Interviewer: Which surface of the target does the binder cover?

Designer: The target is the toxin CcdB from Providencia. Two binder helices and their connecting loop lie across several of its strands, nearby loops and a helix near its C-terminus.

Interviewer: The target sequence is MQFIVYEYKRVSHYKMFIDVQSDIVDTPGRRMVIPLVESHNLSEIVNHLLFPIVKVNGNDYRVMTTELSSVSGSVMGEVIADISADADTIKNAINVLFWGI

The starting binder is SEAEKVFKELQKLAEKAMKLIRQGDPDSIKKARKILKEMAKLLKKMMQILDDLDDDDFPFAADAEGANDEEVLANRLAAQMQARFQKVADLLQ

The two are predicted to dock like this:
């Protein structure tokens, strides 16, 4: 579901990702996602419009927009949060990736 | 490649939908909504292409440098298709 944060079920430096795929598009078993990292690990990222900070359950995460990719539903774990309140921020970051770089 | 052909087709449909949205009359908006449905079908086709290319459930682990070049390209095209689809969908809501 769009703007739901899911646990990533693989061993990775990414522990979670946000689903950014439109809910109108029915693609069983595969979703477009952007991984999240704890913001303290990447505090030196300069472009905050491309890599915005979002709050997930009280903690700050960096949206790693350049890592936007598709994933199999088999790697999508438990629902961690709904961050649809940040939808415009995340959509803008995606637009910066394709139009403002 | 098949991924590039699907992307180019969606790109053309998105441009056509944007023109119709700018016209703004009810018939043009109705046509743009039909185009959005066709764009959704192309996104589904791209996801099927990615399923055929990706037998590995590690989309981030290899980083782009170590991944299959065809898969990397298809993922980047899929991301662009999703962004274009979302833009048209938002304008039509």

How should we read the results?

Designer: The structures are modeled, so every effect on binding is a prediction, not a measurement. Each trial is compared with the template, the best design so far. Changed residues are the binder's, and the residues they touch are the target's.

Interviewer: The first change is R84A, in helix 3, where arginine grazes W99.

Designer: It is predicted to strengthen binding and becomes the template. Alanine also only grazes W99, so the contacts don't explain the gain.

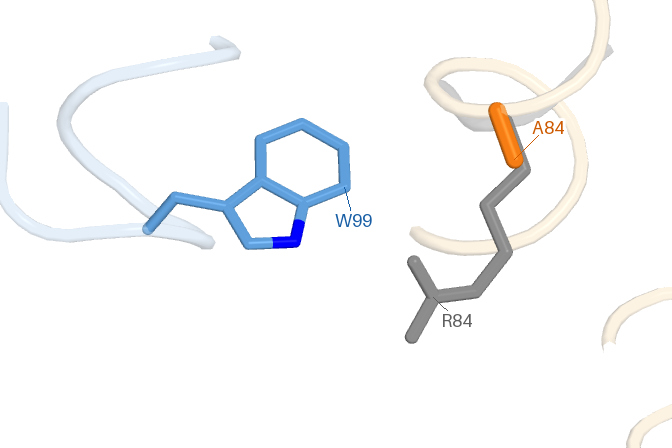
R84A beside target W99, with the old side chain gray, the new one orange and target residues blue. Only one of the repeated predictions is pictured each time, with dashes for its possible hydrogen bonds; a bond that most other predictions lack is treated as absent in the text.

Interviewer: What about A61P, in the loop? Alanine's backbone hydrogen-bonds to E67.

Designer: It ranks about level, so the template stays. Proline rests against E67, perhaps offsetting the lost bond.

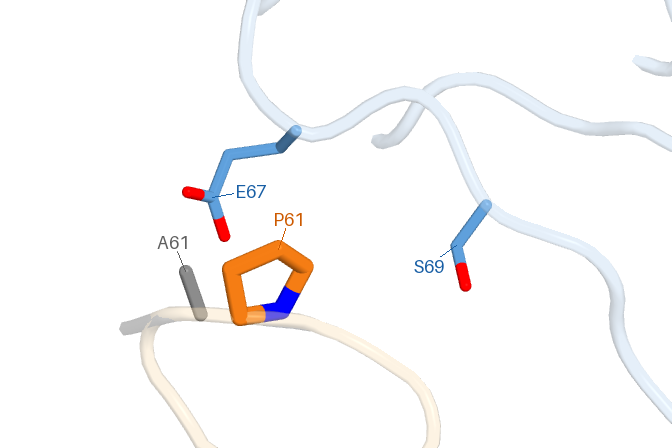
A61P with target E67 and S69.

Interviewer: Next come K44N, D54N and F58K. In helix 2, K44 touches T27; in the loop, D54 forms a salt bridge with R30 and F58 brushes V11.

Designer: Predicted affinity decreases sharply. N44 bonds to the D26 backbone, K58 brushes Y8, and neutral N54 hardly reaches R30. Losing the charge pair may matter, but it isn't isolated.

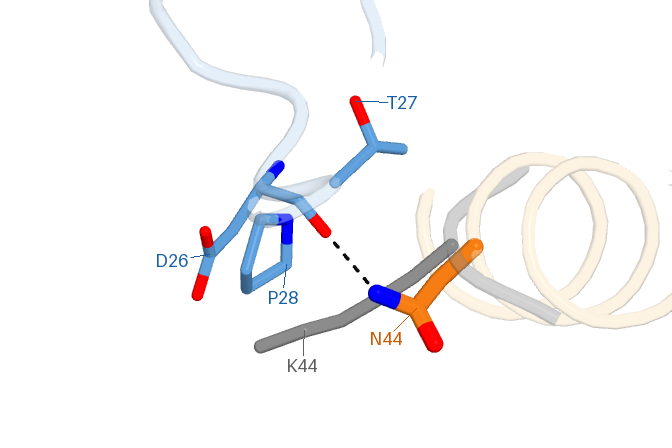
K44N with target D26, T27 and P28.

Interviewer: And L50F, where helix 2 leans on R30?

Designer: That ranks far lower. The ring touches R30 and S70, but may be too bulky there.

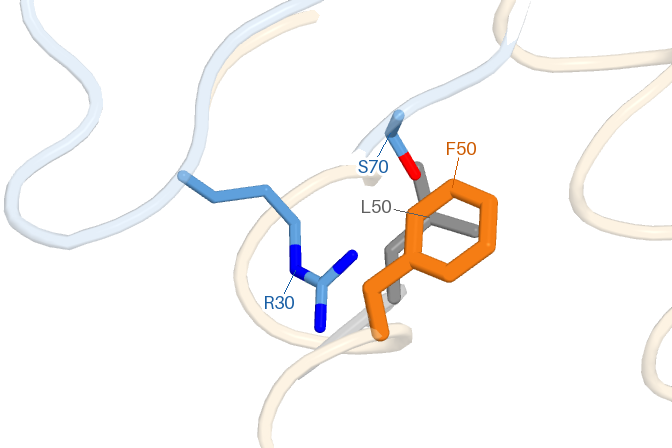
L50F with target R30 and S70.

Interviewer: A83 in helix 3 sits against F98 and W99. What does A83G do?

Designer: It is predicted to weaken binding. Glycine makes a backbone hydrogen bond to W99, but removing the methyl probably costs both packing and helix stability.

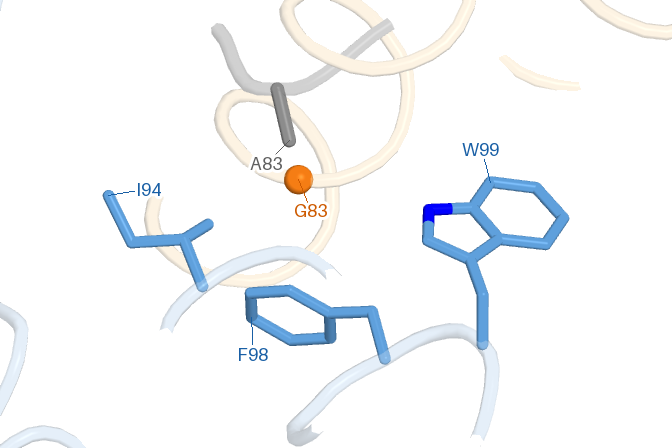
A83G with target I94, F98 and W99.

Interviewer: Suppose A83P takes that spot, alongside D57E, where the loop skims Y8 and R10.

Designer: The pair ranks much lower, and the binder can't be placed reliably. Proline may disrupt helix 3, though D57E could contribute.

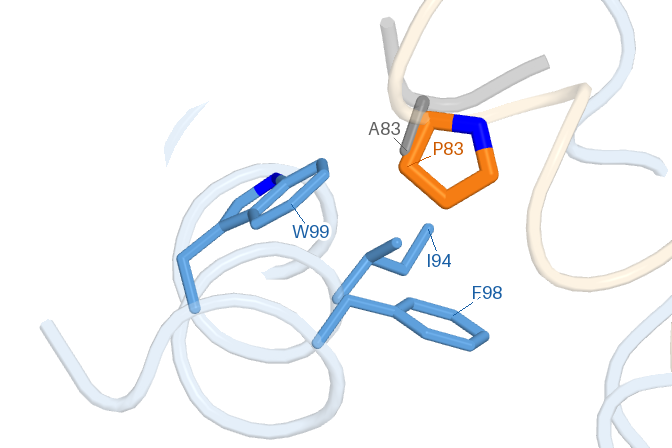
A83P with target I94, F98 and W99.

Interviewer: F85, in helix 3, covers S22, I24 and V25. How does F85I fare?

Designer: Predicted affinity decreases. Isoleucine keeps I24 and V25 but misses S22, suggesting the broader ring covers this loop better.

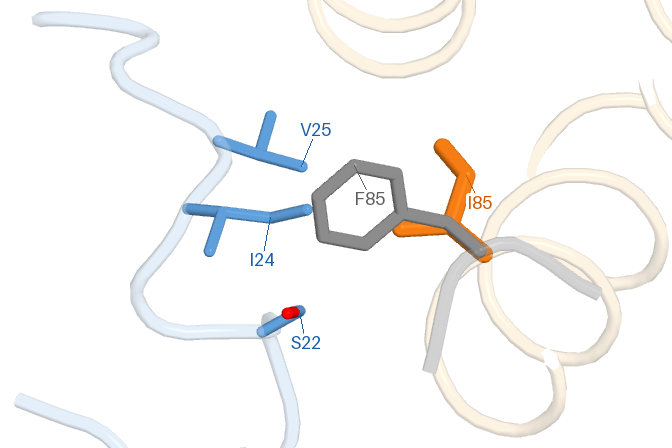
F85I with target S22, I24 and V25.

Interviewer: Now A61P returns with D63E and K87Y. A61 bonds to E67, loop residue D63 to S12 and H13, and K87 in helix 3 grazes N95 and W99.

Designer: This ranks far higher, and all three carry forward. P61 meets E67, E63 bonds to S12 and touches Y14, and Y87 lies against N95, F98 and W99. A ring plausibly suits that aromatic patch, but E63 may share the credit.

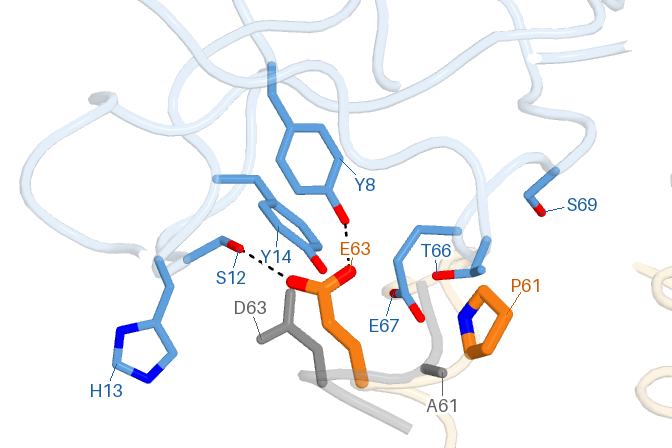
D63E and A61P with target residues including S12, Y14 and E67.

Interviewer: Then Y87K, at that patch, comes with Q93N, at the binder's tip, which brushes K91.

Designer: They are predicted to weaken binding. Lysine retains only W99, and N93 has no lasting partner. That fits a useful tyrosine without isolating it.

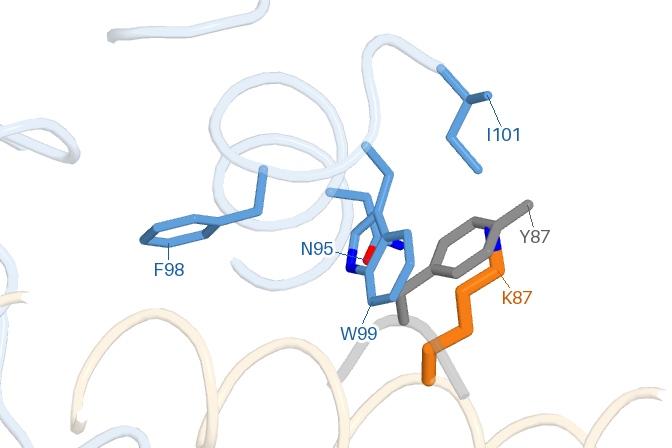
Y87K with target N95, F98, W99 and I101.

Interviewer: Consider E63K, F85I and D90E. E63 engages S12 and Y14, F85 covers S22, I24 and V25, and D90 in helix 3 touches K91 and bonds to N95.

Designer: Predicted affinity decreases greatly. K63 loses its hold, I85 misses S22, and E90 keeps only N95. F85I costs less alone on an earlier template, so the others probably add harm.

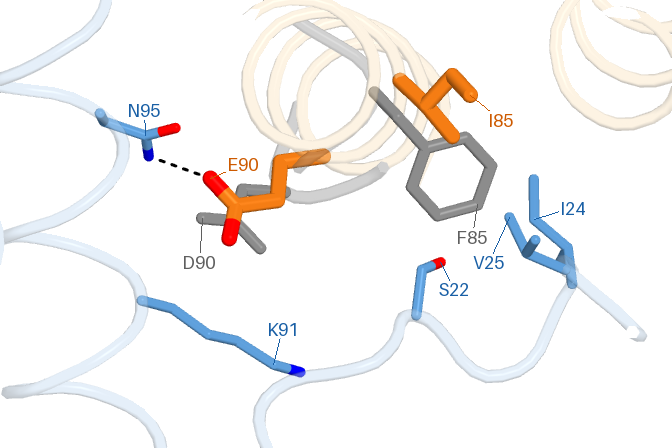
F85I and D90E with target residues including I24, V25, K91 and N95.

Interviewer: What happens with L43F, where helix 2 touches V25?

Designer: It ranks lower. The ring adds Q21 and M32, but binder A40 leaves I24, so the bulk may nudge the helix.

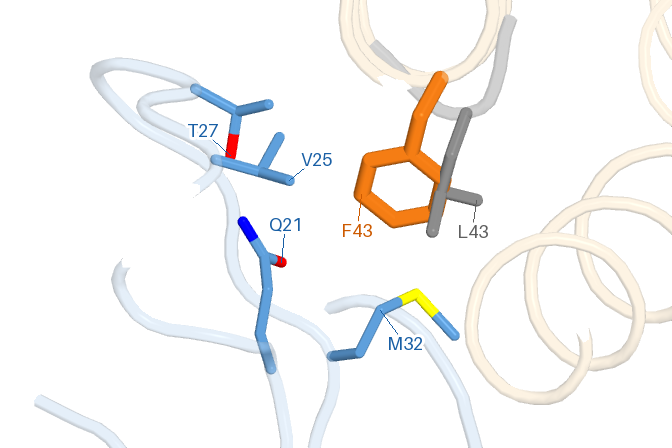
L43F with target Q21, V25, T27 and M32.

Interviewer: How about E63N, N75D and A79F? E63 engages S12 and Y14; in helix 3, N75 bonds to S69 and S70, and A79 touches L68.

Designer: Together they are predicted to weaken binding considerably. N63 just skims T66 and E67, and D75 bonds only to S70. F79 reaches V20, M32, F98 and others, possibly crowding the interface, but no single change can be blamed.

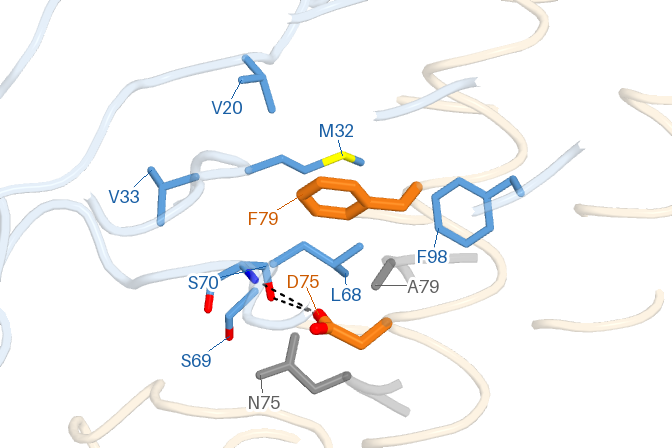
A79F and N75D with target residues including M32, L68, S69 and S70.

Interviewer: L43F is now paired with A83L. The old residues touch V25 and F98, respectively.

Designer: That ranks far lower. F43 adds Q21 and T27, and L83 adds I94. The drop exceeds that of L43F alone, suggesting leucine is too large at 83.

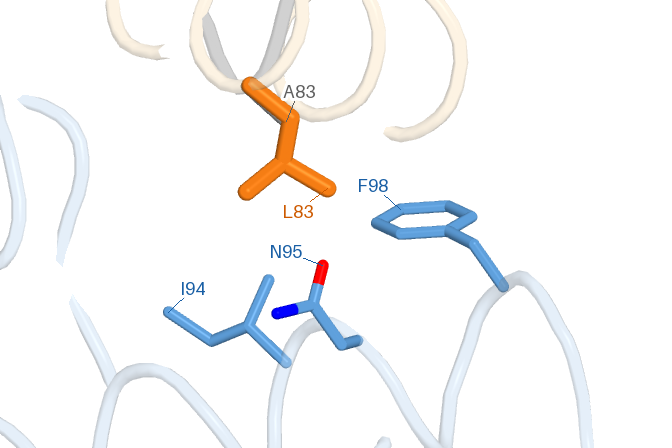
A83L with target I94, N95 and F98, the old binder overlaid on the new pose.

Interviewer: Next are F60S and Q82L. Loop residue F60 nestles among Y8, Y14, F17, V33, P35, S69 and V71, while Q82 in helix 3 touches M32 and L68.

Designer: Predicted affinity decreases steeply, and the binder shifts. S60 has no steady partner, and L82 meets V20, Q21 and M32. Emptying the largely hydrophobic pocket is a likely cause, though Q82L may contribute.

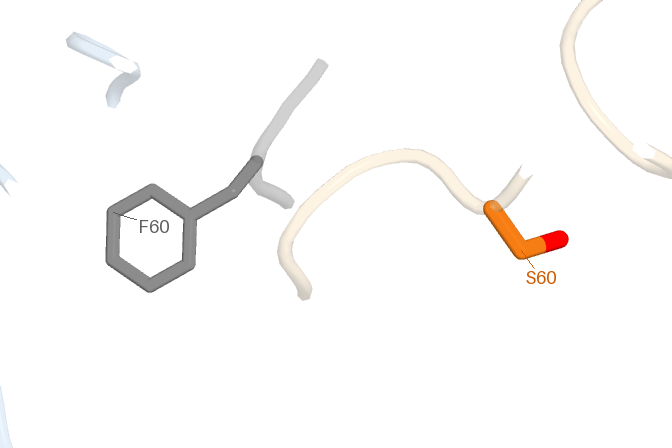
F60S, the old binder overlaid on the new pose, with no target residue close enough to draw.

Interviewer: And F60Y in that pocket, with F58Q, where the loop rests on R10?

Designer: The combination ranks much lower. Y60 bonds to Y8 and the E67 backbone but loses F17, while Q58 merely brushes Y8. Either loss of packing could matter.

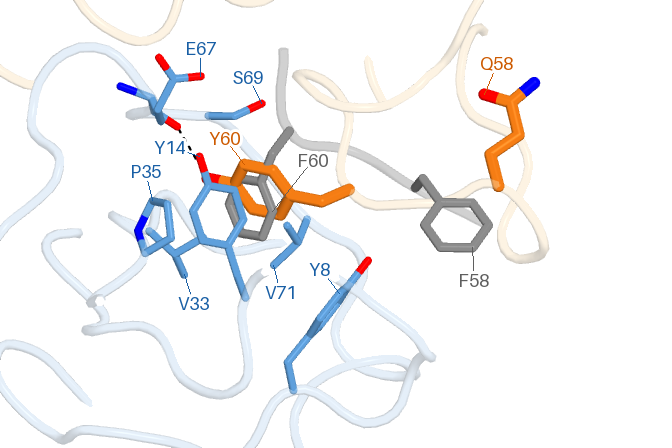
F60Y and F58Q with target residues including Y8, Y14, V33 and E67.

Interviewer: Take L36F and P59A. L36 in helix 2 touches I24, and loop residue P59 touches V71 and bonds through its backbone to S69.

Designer: Predicted affinity increases, and both enter the template. F36 stays on I24, while A59 keeps the S69 bond and meets Y8. Broader coverage of I24 or a more accommodating loop could be responsible.

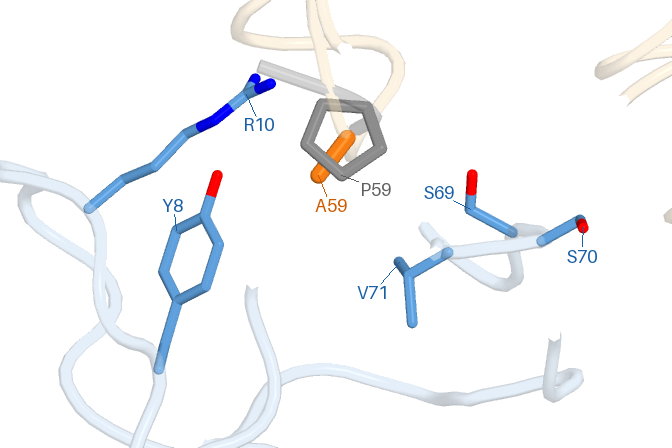
P59A with target residues including Y8, S69 and V71.

Interviewer: What of A83E, against F98?

Designer: It is predicted to weaken binding markedly. Glutamate still touches F98, but a larger, charged side chain probably fits poorly on this nonpolar surface.

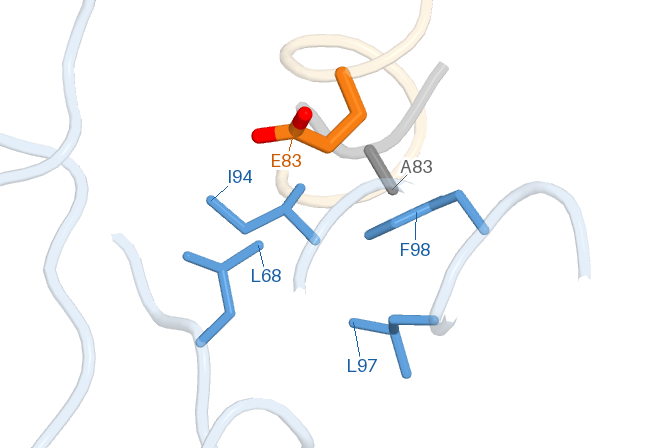
A83E with target L68, I94, L97 and F98.

Interviewer: And F60Y alone, in the pocket with F17 and V33?

Designer: It ranks lower. Tyrosine bonds to the E67 backbone but loses F17 and V33, so accommodating the hydroxyl may displace the ring.

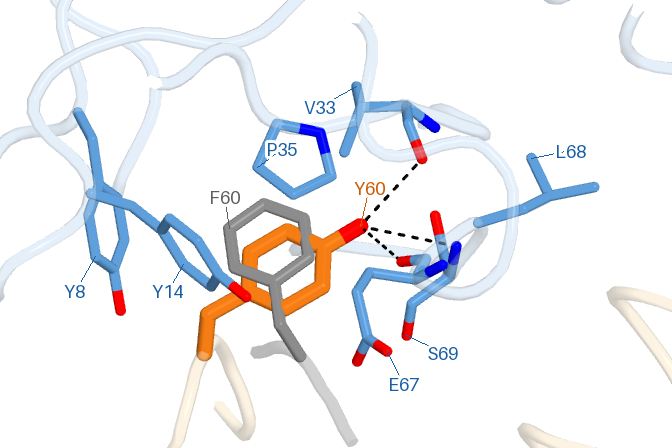
F60Y with target residues including Y8, Y14, V33 and E67.

Interviewer: Then M47Q and D90Q. M47 in helix 2 spans T27, R30, R31, M32 and S70, and D90 meets K91 and N95.

Designer: Predicted affinity decreases, so the template stands. Q47 bonds to S70 but loses R31, and Q90 keeps only N95. Reduced hydrophobic packing or the missing charge near K91 could explain it.

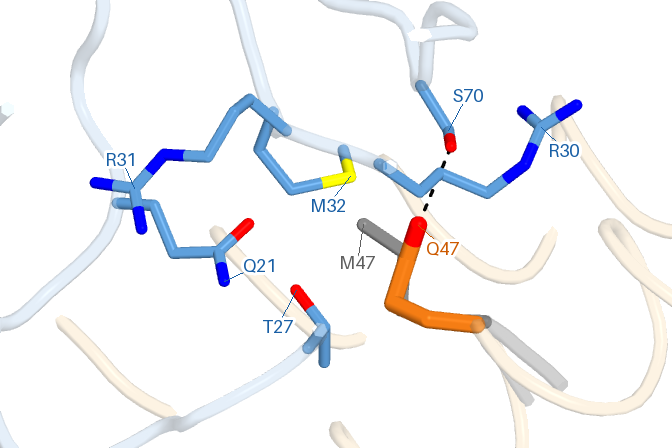
M47Q with target residues including T27, R30, M32 and S70.

Interviewer: Which design is best overall?

Designer: The one carrying L36F, P59A, A61P, D63E, R84A and K87Y. It ranks far higher than the start, with a confidently predicted interface.

Its sequence is SEAEKVFKELQKLAEKAMKLIRQGDPDSIKKARKIFKEMAKLLKKMMQILDDLDDDDFAFPAEAEGANDEEVLANRLAAQMQAAFQYVADLLQ

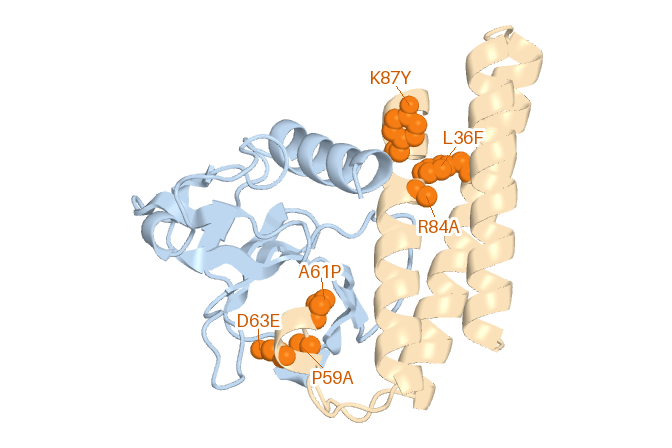
The final complex, with the target pale blue, the binder pale orange and changed side chains as orange spheres.

Interviewer: So what does this target want from a binder?

Designer: The predictions favor phenylalanine at binder position 60, in the pocket around Y8, F17 and V33, and at 85, over S22, I24 and V25. They favor alanine at 83 and 84 beside F98, and leucine over phenylalanine at 43 and 50.

With less certainty, because the changes come in groups, they favor binder Y87 on F98 and W99, F36 on I24, M47 on M32, and A59 and Q82 at their sites. The same goes for the polar links: binder D54 to R30, E63 to S12, N75 to S69 and S70, and D90 near K91 and N95.

They argue against glycine or a charge at 83, a hydroxyl at 60, and extra bulk at 43, 50 and probably 79 and 83. On this surface, touching more residues often fails to improve predicted binding.